A minibinder against Endonuclease VII

The target, Endonuclease VII: MKCCSKCKVEKPRSEFGKDKCRPDGLYPQCHECKSNAHKESYHKVAAKRLERKYGITSEQRAEMFEAQKGCCKICGKHESEQRRALAVDHCHTTGAVRGLLCDNCNRGIGYFRDNHEVLKAAIKYLGG

The starting binder, 74 residues long: SMAMFIARLQRDLRSLLEELEPEDARRIREYAKQRDADGARRVLSGYDGDDLDYGMALINLLLDQGVDMDFLDQ

Here is the predicted structure of the unmutated complex.
């Protein structure tokens, strides 16, 4: 039995990772506490990076994701239909975040440089 | 669920790697598949601290969960 340094619960030694640098050869926190700490660290660093890159909070991104039902705001395809996360799209002029887009739509409007008149012309060209 | 969380982590790691220099992304994929977190950290150390912290959090969490990192080839 070993007392976890984080949760203060005595647990079997099998619930602790090995650590040769420690006096008893075991990591001071149990597997459960270590896993929870990693999840908390991930959420913290992910939120920090999101705010640095796009100026939005994790809550704001989650609200957009929920409002869009996990789907691209342009084509409606669900995030699970692609290998990457939906991209945060923002207006290059105002900096305002417009929504979450799939890879194809995000790249597509980027190739048209967000130009409404060119996009309208492309629609006419296709018969729309 | 844990499966949905892992899928989120996988998508986020793929997205991050698309933002990096192609050769760095290739090296990180190779290190991750070899479960060599230190190798991946060395490559990420060439980026700003937020990218380093975020990338390592993703990689370490996926490795800790026992995820087969071959998903990075898909």
């Amino acid at each position: 039995m070993k007392c976890c340094s984080k949760c203060k619960v005595e647990k079997p030694r099998s619930e602790f990772g090995k650590d040769k640098c420690r006096p008893d050869g075991l990591y001071p926190q149990c597997h459960e506490c270590k896993s929870n700490a990693h999840k908390e660290s991930y959420h913290k660093v992910a939120a920090k990076r999101l705010e640095r890159k796009y100026g939005i909070t994790s809550e704001q991104r989650a609200e957009m994701f929920e409002a869009q039902k996990g789907c691209c705001k342009i084509c409606g395809k669900h995030e699970s239909e692609q290998r990457r996360a939906l991209a945060v799209d923002h207006c290059h002029t105002t900096g305002a975040v417009r929504g979450l887009l799939c890879d194809n739509c995000n790249r597509g409007i980027g190739y048209f440089r967000d130009n409404h008149e060119v996009l309208k012309a492309a629609i006419k060209y296709l018969g729309g | 669920s844990m499966a949905m969380f892992i899928a989120r982590l996988q998508r986020d790691l793929r997205s991050l790697l698309e933002e990096l220099e192609p050769e760095d992304a290739r090296r990180i994929r190779e290190y991750a598949k070899q479960r060599d977190a230190d190798g991946a950290r060395r490559v990420l150390s060439g980026y700003d601290g937020d990218d380093l912290d975020y990338g390592m959090a993703l990689i370490n969490l996926l490795l800790d969960q026992g995820v087969d990192m071959d998903f990075l080839d898909q």

The binder was modelled with its first and fourth helices against the target. One part of the site was a helical stretch, where target Tyr42, Val45 and Ala46 offered a nonpolar surface between His38 and Lys39 at one end and the basic Lys48, Arg49, Arg52 and Lys53 at the other. The second part was a target loop running from Gln82 to Ala85, together with nearby Glu79. Every structure and every effect on binding described here came from computation, not from experiment. Each variant was made from the current lead and compared with it, beginning with the starting binder.

1. Binder Ser15, in the first helix, was mutated to Met. The serine had hydrogen-bonded to the backbone of target Ala85. In the computational screen, this mutation was predicted to weaken binding, and it was not kept. Methionine lay against target Ala85 and Ala87 but made no hydrogen bond, and the added nonpolar contact apparently did not repay that loss.

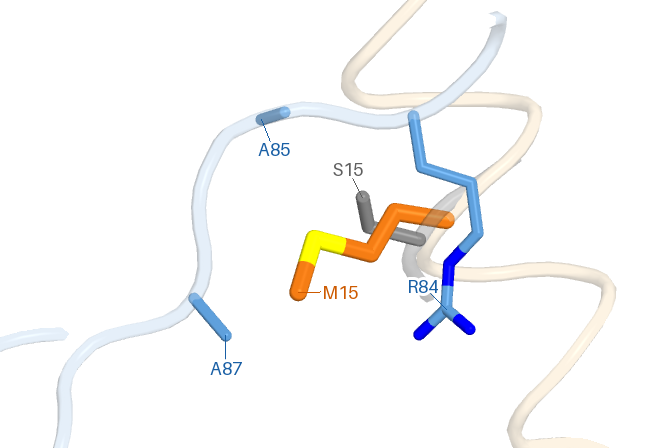
Binder Ser15 to Met beside target Arg84, Ala85 and Ala87, with the old side chain in gray, the new one in orange and target residues in blue. Here and below, any dashes link polar atoms that lie close in one sampled model; only those that persist from model to model count as bonds in the text.

2. Binder Leu61, which rested on target His38, Lys39 and Tyr42 from the fourth helix, was mutated to Asp. Modelling suggested that the binder retained about the same affinity, so the current lead stood. Aspartate reached only His38, and binder Ala57 also lost touch with target Tyr42. The leucine's broader contacts therefore seemed to be worth little.

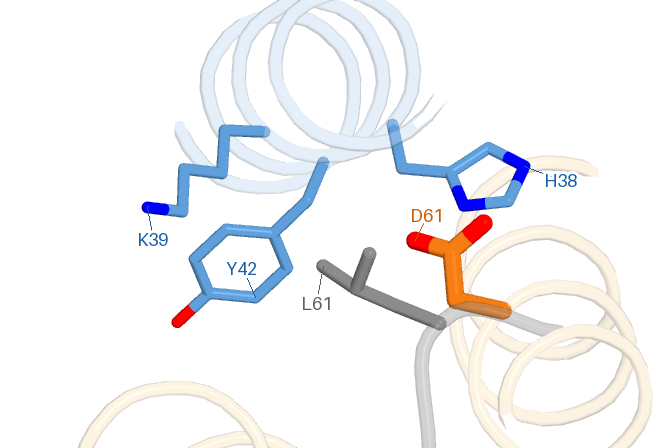
Binder Leu61 to Asp, with target His38, Lys39 and Tyr42.

3. Binder Tyr54 to Lys replaced a fourth-helix ring that lay across target Val45, Ala46 and Arg49. Judged against the current lead, the variant's predicted hold was far looser, and it was dropped. No reliable bound arrangement emerged. Lysine probably could not cover that nonpolar patch as a ring did, and it would have brought a positive charge close to Arg49.

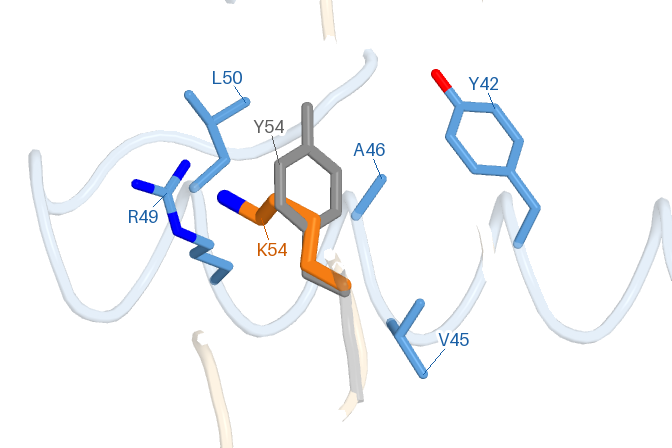
Binder Tyr54 to Lys, superimposed on the earlier design's pose, with target Tyr42, Val45, Ala46 and Arg49.

4. Binder Arg11 to Tyr and Arg14 to Glu were made together in the first helix. Arg11 had touched target Glu79, Arg83, Arg84 and Ala85 and hydrogen-bonded to the Gln82 backbone. Arg14 had leaned on target Arg83, despite their like charges, and hydrogen-bonded to its backbone. As a result of the pair, computed affinity decreased sharply, and neither was kept. The binder could not be placed with confidence. Losing the bonds to the loop may have mattered, but the two effects could not be separated.

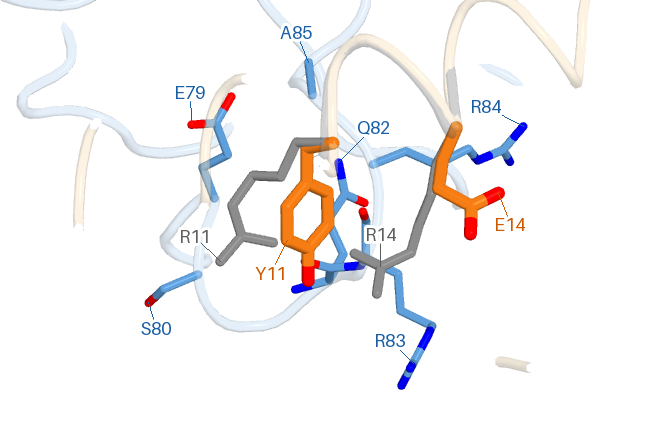
Binder Arg11 to Tyr and Arg14 to Glu, overlaid on the earlier design's pose, with target Glu79, Ser80 and Gln82 to Ala85.

5. Binder Ser15, the hydrogen-bond partner of the target Ala85 backbone, was mutated to Ile. Once this was introduced, the modelled interaction weakened greatly, and serine stayed. The binder's position became uncertain. Isoleucine has no hydroxyl, and its branched side chain plausibly crowded the target loop more than the flexible methionine had.

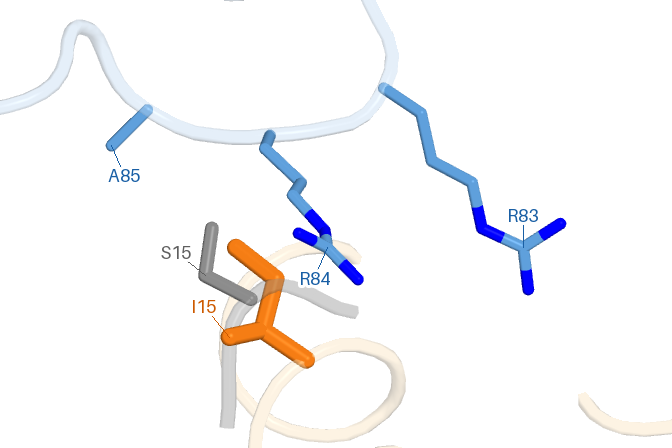
Binder Ser15 to Ile, with target Arg83, Arg84 and Ala85.

6. Binder Tyr54 to Phe removed the hydroxyl from the ring covering target Val45, Ala46 and Arg49. The mutation was predicted to strengthen binding, and this variant became the current lead. Phenylalanine kept those contacts and added target Tyr42, while binder Asp50 came against target Arg49. Taken with the lysine result, this suggested that the patch suited a nonpolar ring, which settled in better without the hydroxyl.

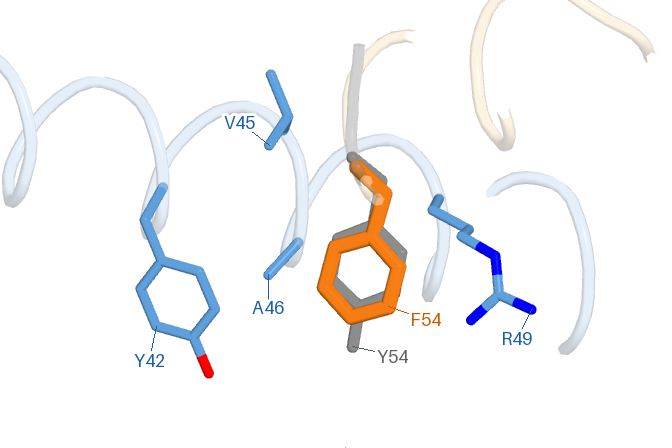
Binder Tyr54 to Phe, with target Tyr42, Val45, Ala46 and Arg49.

7. Binder Arg8 to Leu was combined with Leu16 to Val, both in the first helix. In the current lead, Arg8 lay against target Tyr42 and hydrogen-bonded to it, while Leu16 only grazed target Arg49. Modelling suggested that the binder lost much of its affinity, and the pair was discarded. There was no dependable structure to inspect. Leucine could not have kept the bond to Tyr42, though valine, a poorer helix former, may also have contributed.

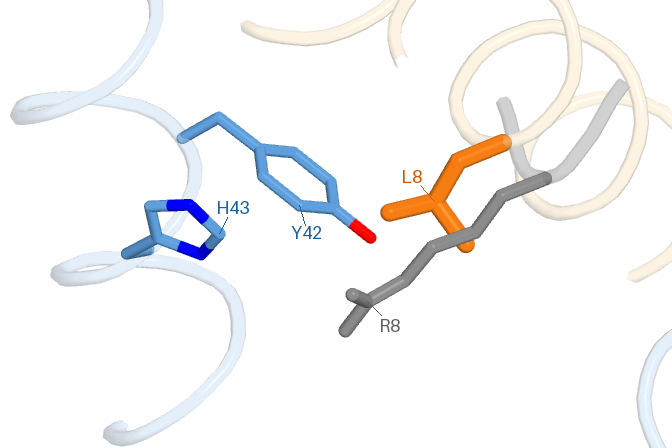
Binder Arg8 to Leu, with target Tyr42 and His43.

8. Binder Arg8 to Leu was next paired with Ser15 to Gln, changing residues that hydrogen-bonded to target Tyr42 and the Ala85 backbone, respectively. The variant's predicted hold was much looser than that of the current lead, which stood. Gln15 preserved the backbone bond, but Leu8 merely brushed target Tyr42 and His43. Binder Arg11 also parted from target Glu79, and binder Arg14 from target Arg83. The first helix seemed to have shifted, and either mutation could have been responsible.

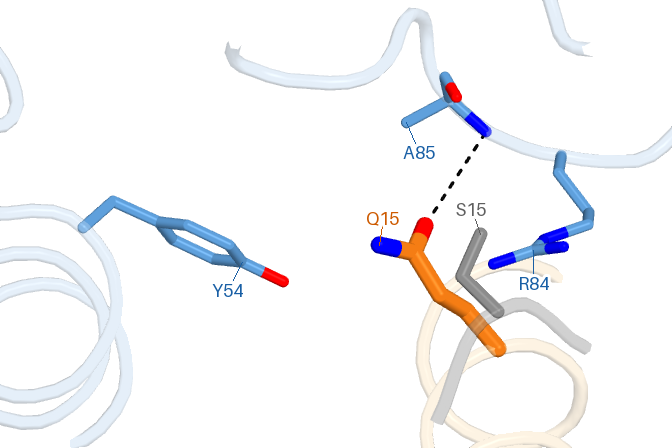
Binder Ser15 to Gln, with target Tyr54, Arg84 and Ala85.

9. Binder Arg11 to Asp came with Glu19 to Gln, further along the first helix. Arg11 had contacted target Glu79, Arg83 and Arg84, and Glu19 had formed salt bridges with target Arg49 and Lys53. With both mutations, predicted affinity fell steeply, and neither was carried forward. The complex could not be modelled reliably. Neutral glutamine would have forfeited the salt bridges, and a short aspartate might have been repelled by Glu79, but neither was tested alone.

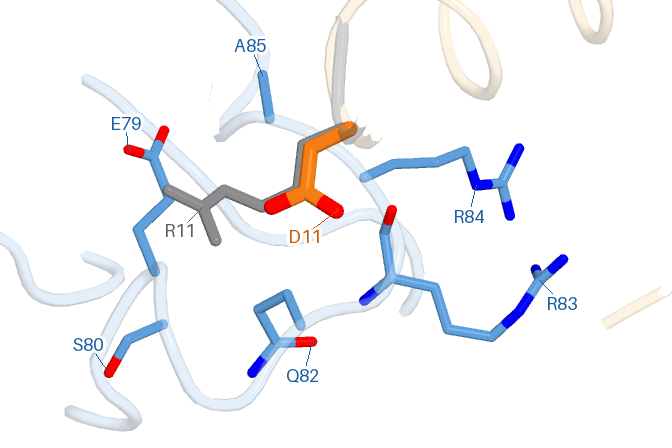
Binder Arg11 to Asp, placed on the earlier design's pose, with target Glu79, Ser80 and Gln82 to Ala85.

10. Binder Asp53, which touched target Val45 from the fourth helix, was mutated to Pro. With proline in place, the computed interaction weakened, so aspartate remained. Proline still touched Val45, and the contacts did not explain the loss. Strain in the helix was a reasonable guess, since proline lacks the backbone amide hydrogen used in helical hydrogen bonds.

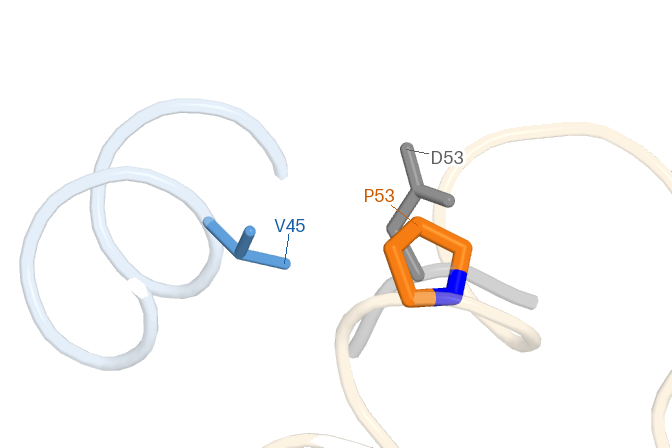
Binder Asp53 to Pro, with target Val45.

11. Binder Leu61, by now in contact with target His38 and Tyr42, was mutated to Ala. The screen predicted stronger binding, and the variant, which also carried Phe54, became the current lead. Alanine touched only His38, but binder Asp64 gained a salt bridge with target Lys34 and settled against His38, and binder Asp48 came against target Arg52. A small, helix-favoring residue may have let its neighbors seat better, a benefit that the charged aspartate had not offered here.

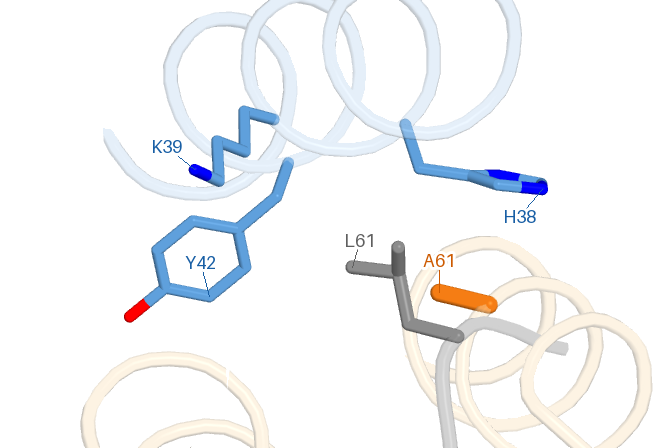
Binder Leu61 to Ala, with target His38, Lys39 and Tyr42.

12. Binder Glu18 to Ala and Leu58 to Ile changed the first and fourth helices together. Glu18 had lain against target Arg84 and formed salt bridges with it and Arg107, while Leu58 had rested on target Tyr42. Modelling suggested that the binder gained affinity, and both mutations entered the current lead. Ala18 scarcely reached Arg84, and Ile58 stayed on Tyr42. Binder Met2 now met target Lys39, and binder Gln65 hydrogen-bonded to target Ser35. Meanwhile binder Asp48 let go of target Arg52, and binder Asp50 no longer lay against target Lys48. A small repositioning may have outweighed the lost salt bridges, though neither mutation could be credited alone.

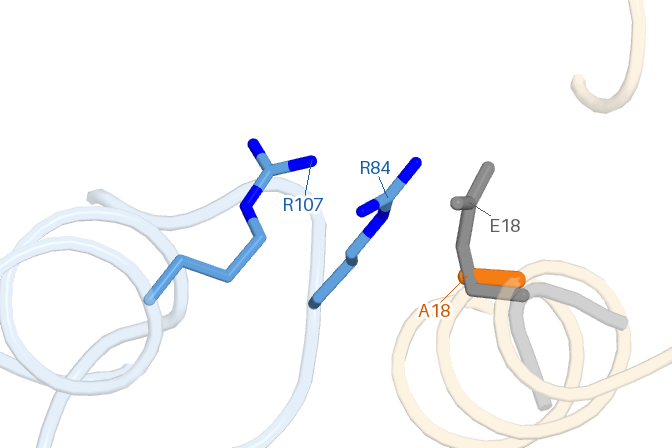
Binder Glu18 to Ala, with target Arg84 and Arg107.

13. Binder Arg11, stretched along target Glu79, Arg83, Arg84 and Ala85, was mutated to Leu. Against the current lead, the predicted hold was neither appreciably firmer nor looser, and arginine was retained. Leucine touched the same residues, and binder Ala18 made fuller contact with target Arg84. At this stage, position 11 apparently contributed more through its aliphatic surface than through its charge.

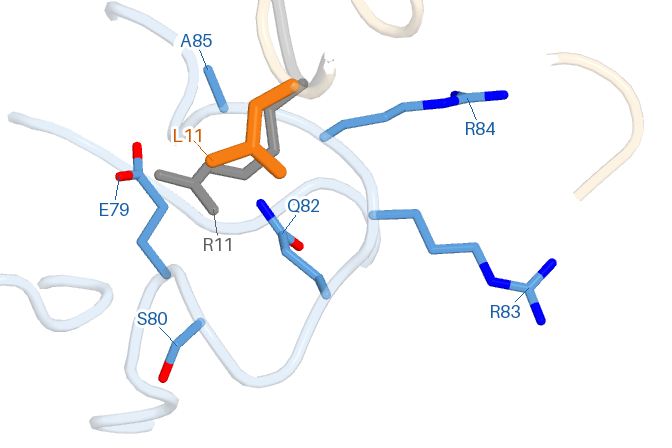
Binder Arg11 to Leu, with target Glu79, Arg83, Arg84 and Ala85.

14. Binder Gln74, the last residue of the terminal loop, was mutated to Tyr. Its backbone had hydrogen-bonded to target Arg83. After the mutation, computed affinity held roughly steady, and the current lead was unchanged. Tyrosine made the same bond, and a contact through the main chain presumably depended little on the side chain.

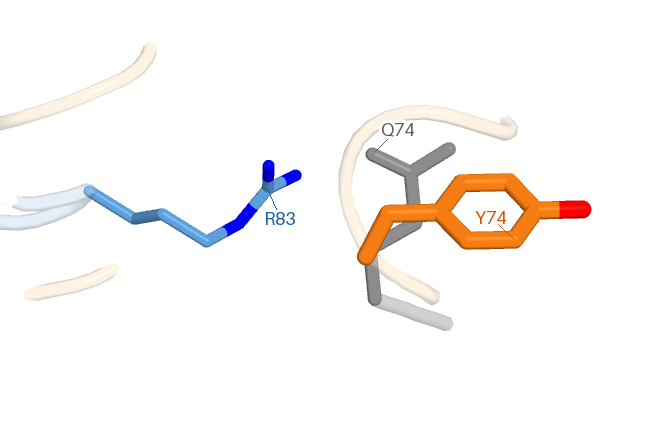
Binder Gln74 to Tyr, with target Arg83.

15. Binder Asp12 to Glu lengthened a first-helix side chain that touched target Tyr42 and hydrogen-bonded to it. Once glutamate was introduced, the modelled interaction persisted essentially unaltered, and the mutation was not adopted. Glu12 left Tyr42 for target Ala85, and binder Arg8 also came off Tyr42. Either the new contact compensated or the old hydrogen bond had been worth little.

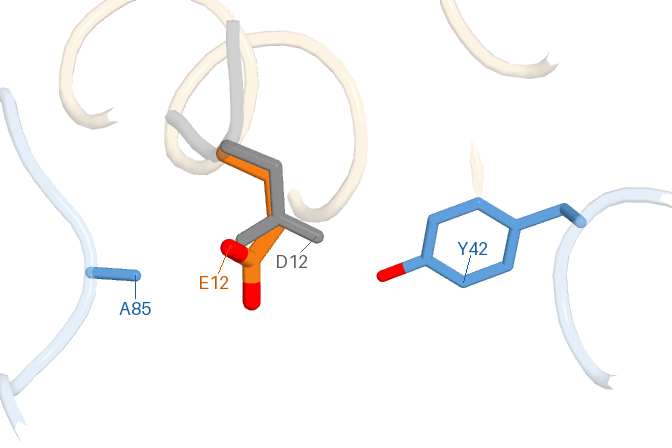
Binder Asp12 to Glu, with target Tyr42 and Ala85.

16. Binder Arg11, still against target Glu79, Arg83, Arg84 and Ala85, was mutated to Trp. This was predicted to weaken binding and was set aside. Tryptophan traded Ala85 for target Ser80. Further away, binder Asp64 gained a hydrogen bond to target His38, while binder Gln65 lost its bond to target Ser35. Since leucine had been tolerated, the bulky, rigid ring was a likelier cause than the missing charge.

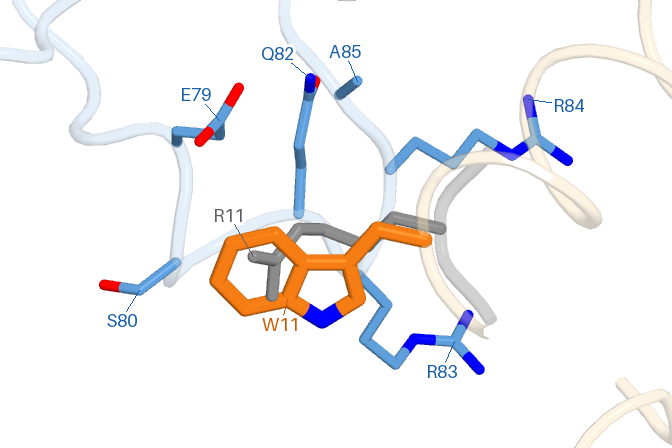
Binder Arg11 to Trp, with target Glu79, Ser80 and Gln82 to Ala85.

The best design overall was variant 12, which carried Glu18 to Ala, Tyr54 to Phe, Leu58 to Ile and Leu61 to Ala. It was predicted to bind far better than the starting binder, and its interface was modelled with confidence.

Its sequence: SMAMFIARLQRDLRSLLAELEPEDARRIREYAKQRDADGARRVLSGYDGDDLDFGMAIINALLDQGVDMDFLDQ

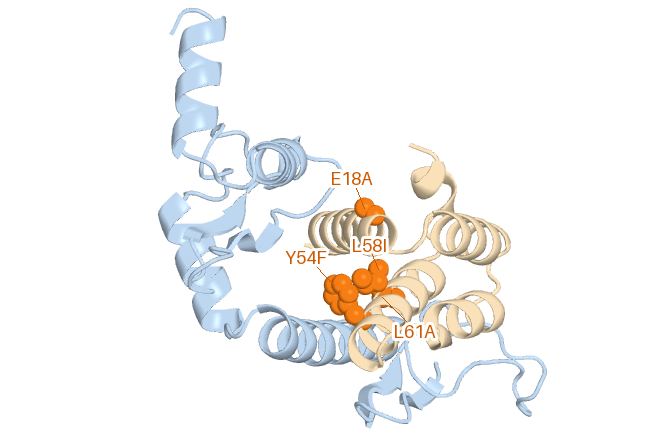
The whole final complex, with the target in pale blue, the binder in pale orange and the side chains that differ from the start as orange spheres.

On the target's helical stretch, the predictions favored a nonpolar center with polar edges. Binder Phe5, Leu9, Phe54 and Ile58 gathered around target Tyr42, joined by Arg8 and Asp12. The clearest preferences were for a plain aromatic ring at binder position 54 and a small residue at 61. At the edges, binder Glu19, Asp50, Asp51 and Asp64 paired with target lysines and arginines, although none was mutated alone. Not every salt bridge was needed, since Ala18 was favored when it came with Ile58.

Along the target loop, the predictions favored a small hydrogen-bonding serine at binder position 15 and either arginine or leucine at 11, with Arg14 bonded to the loop backbone. Positions 12 and 74 each tolerated the one replacement tried. The models argued against lysine at 54, proline at 53, larger nonpolar residues at 15 and tryptophan at 11. They also advised caution over leucine at 8 and tyrosine or aspartate at 11, which fared badly but were only ever tried alongside a second mutation.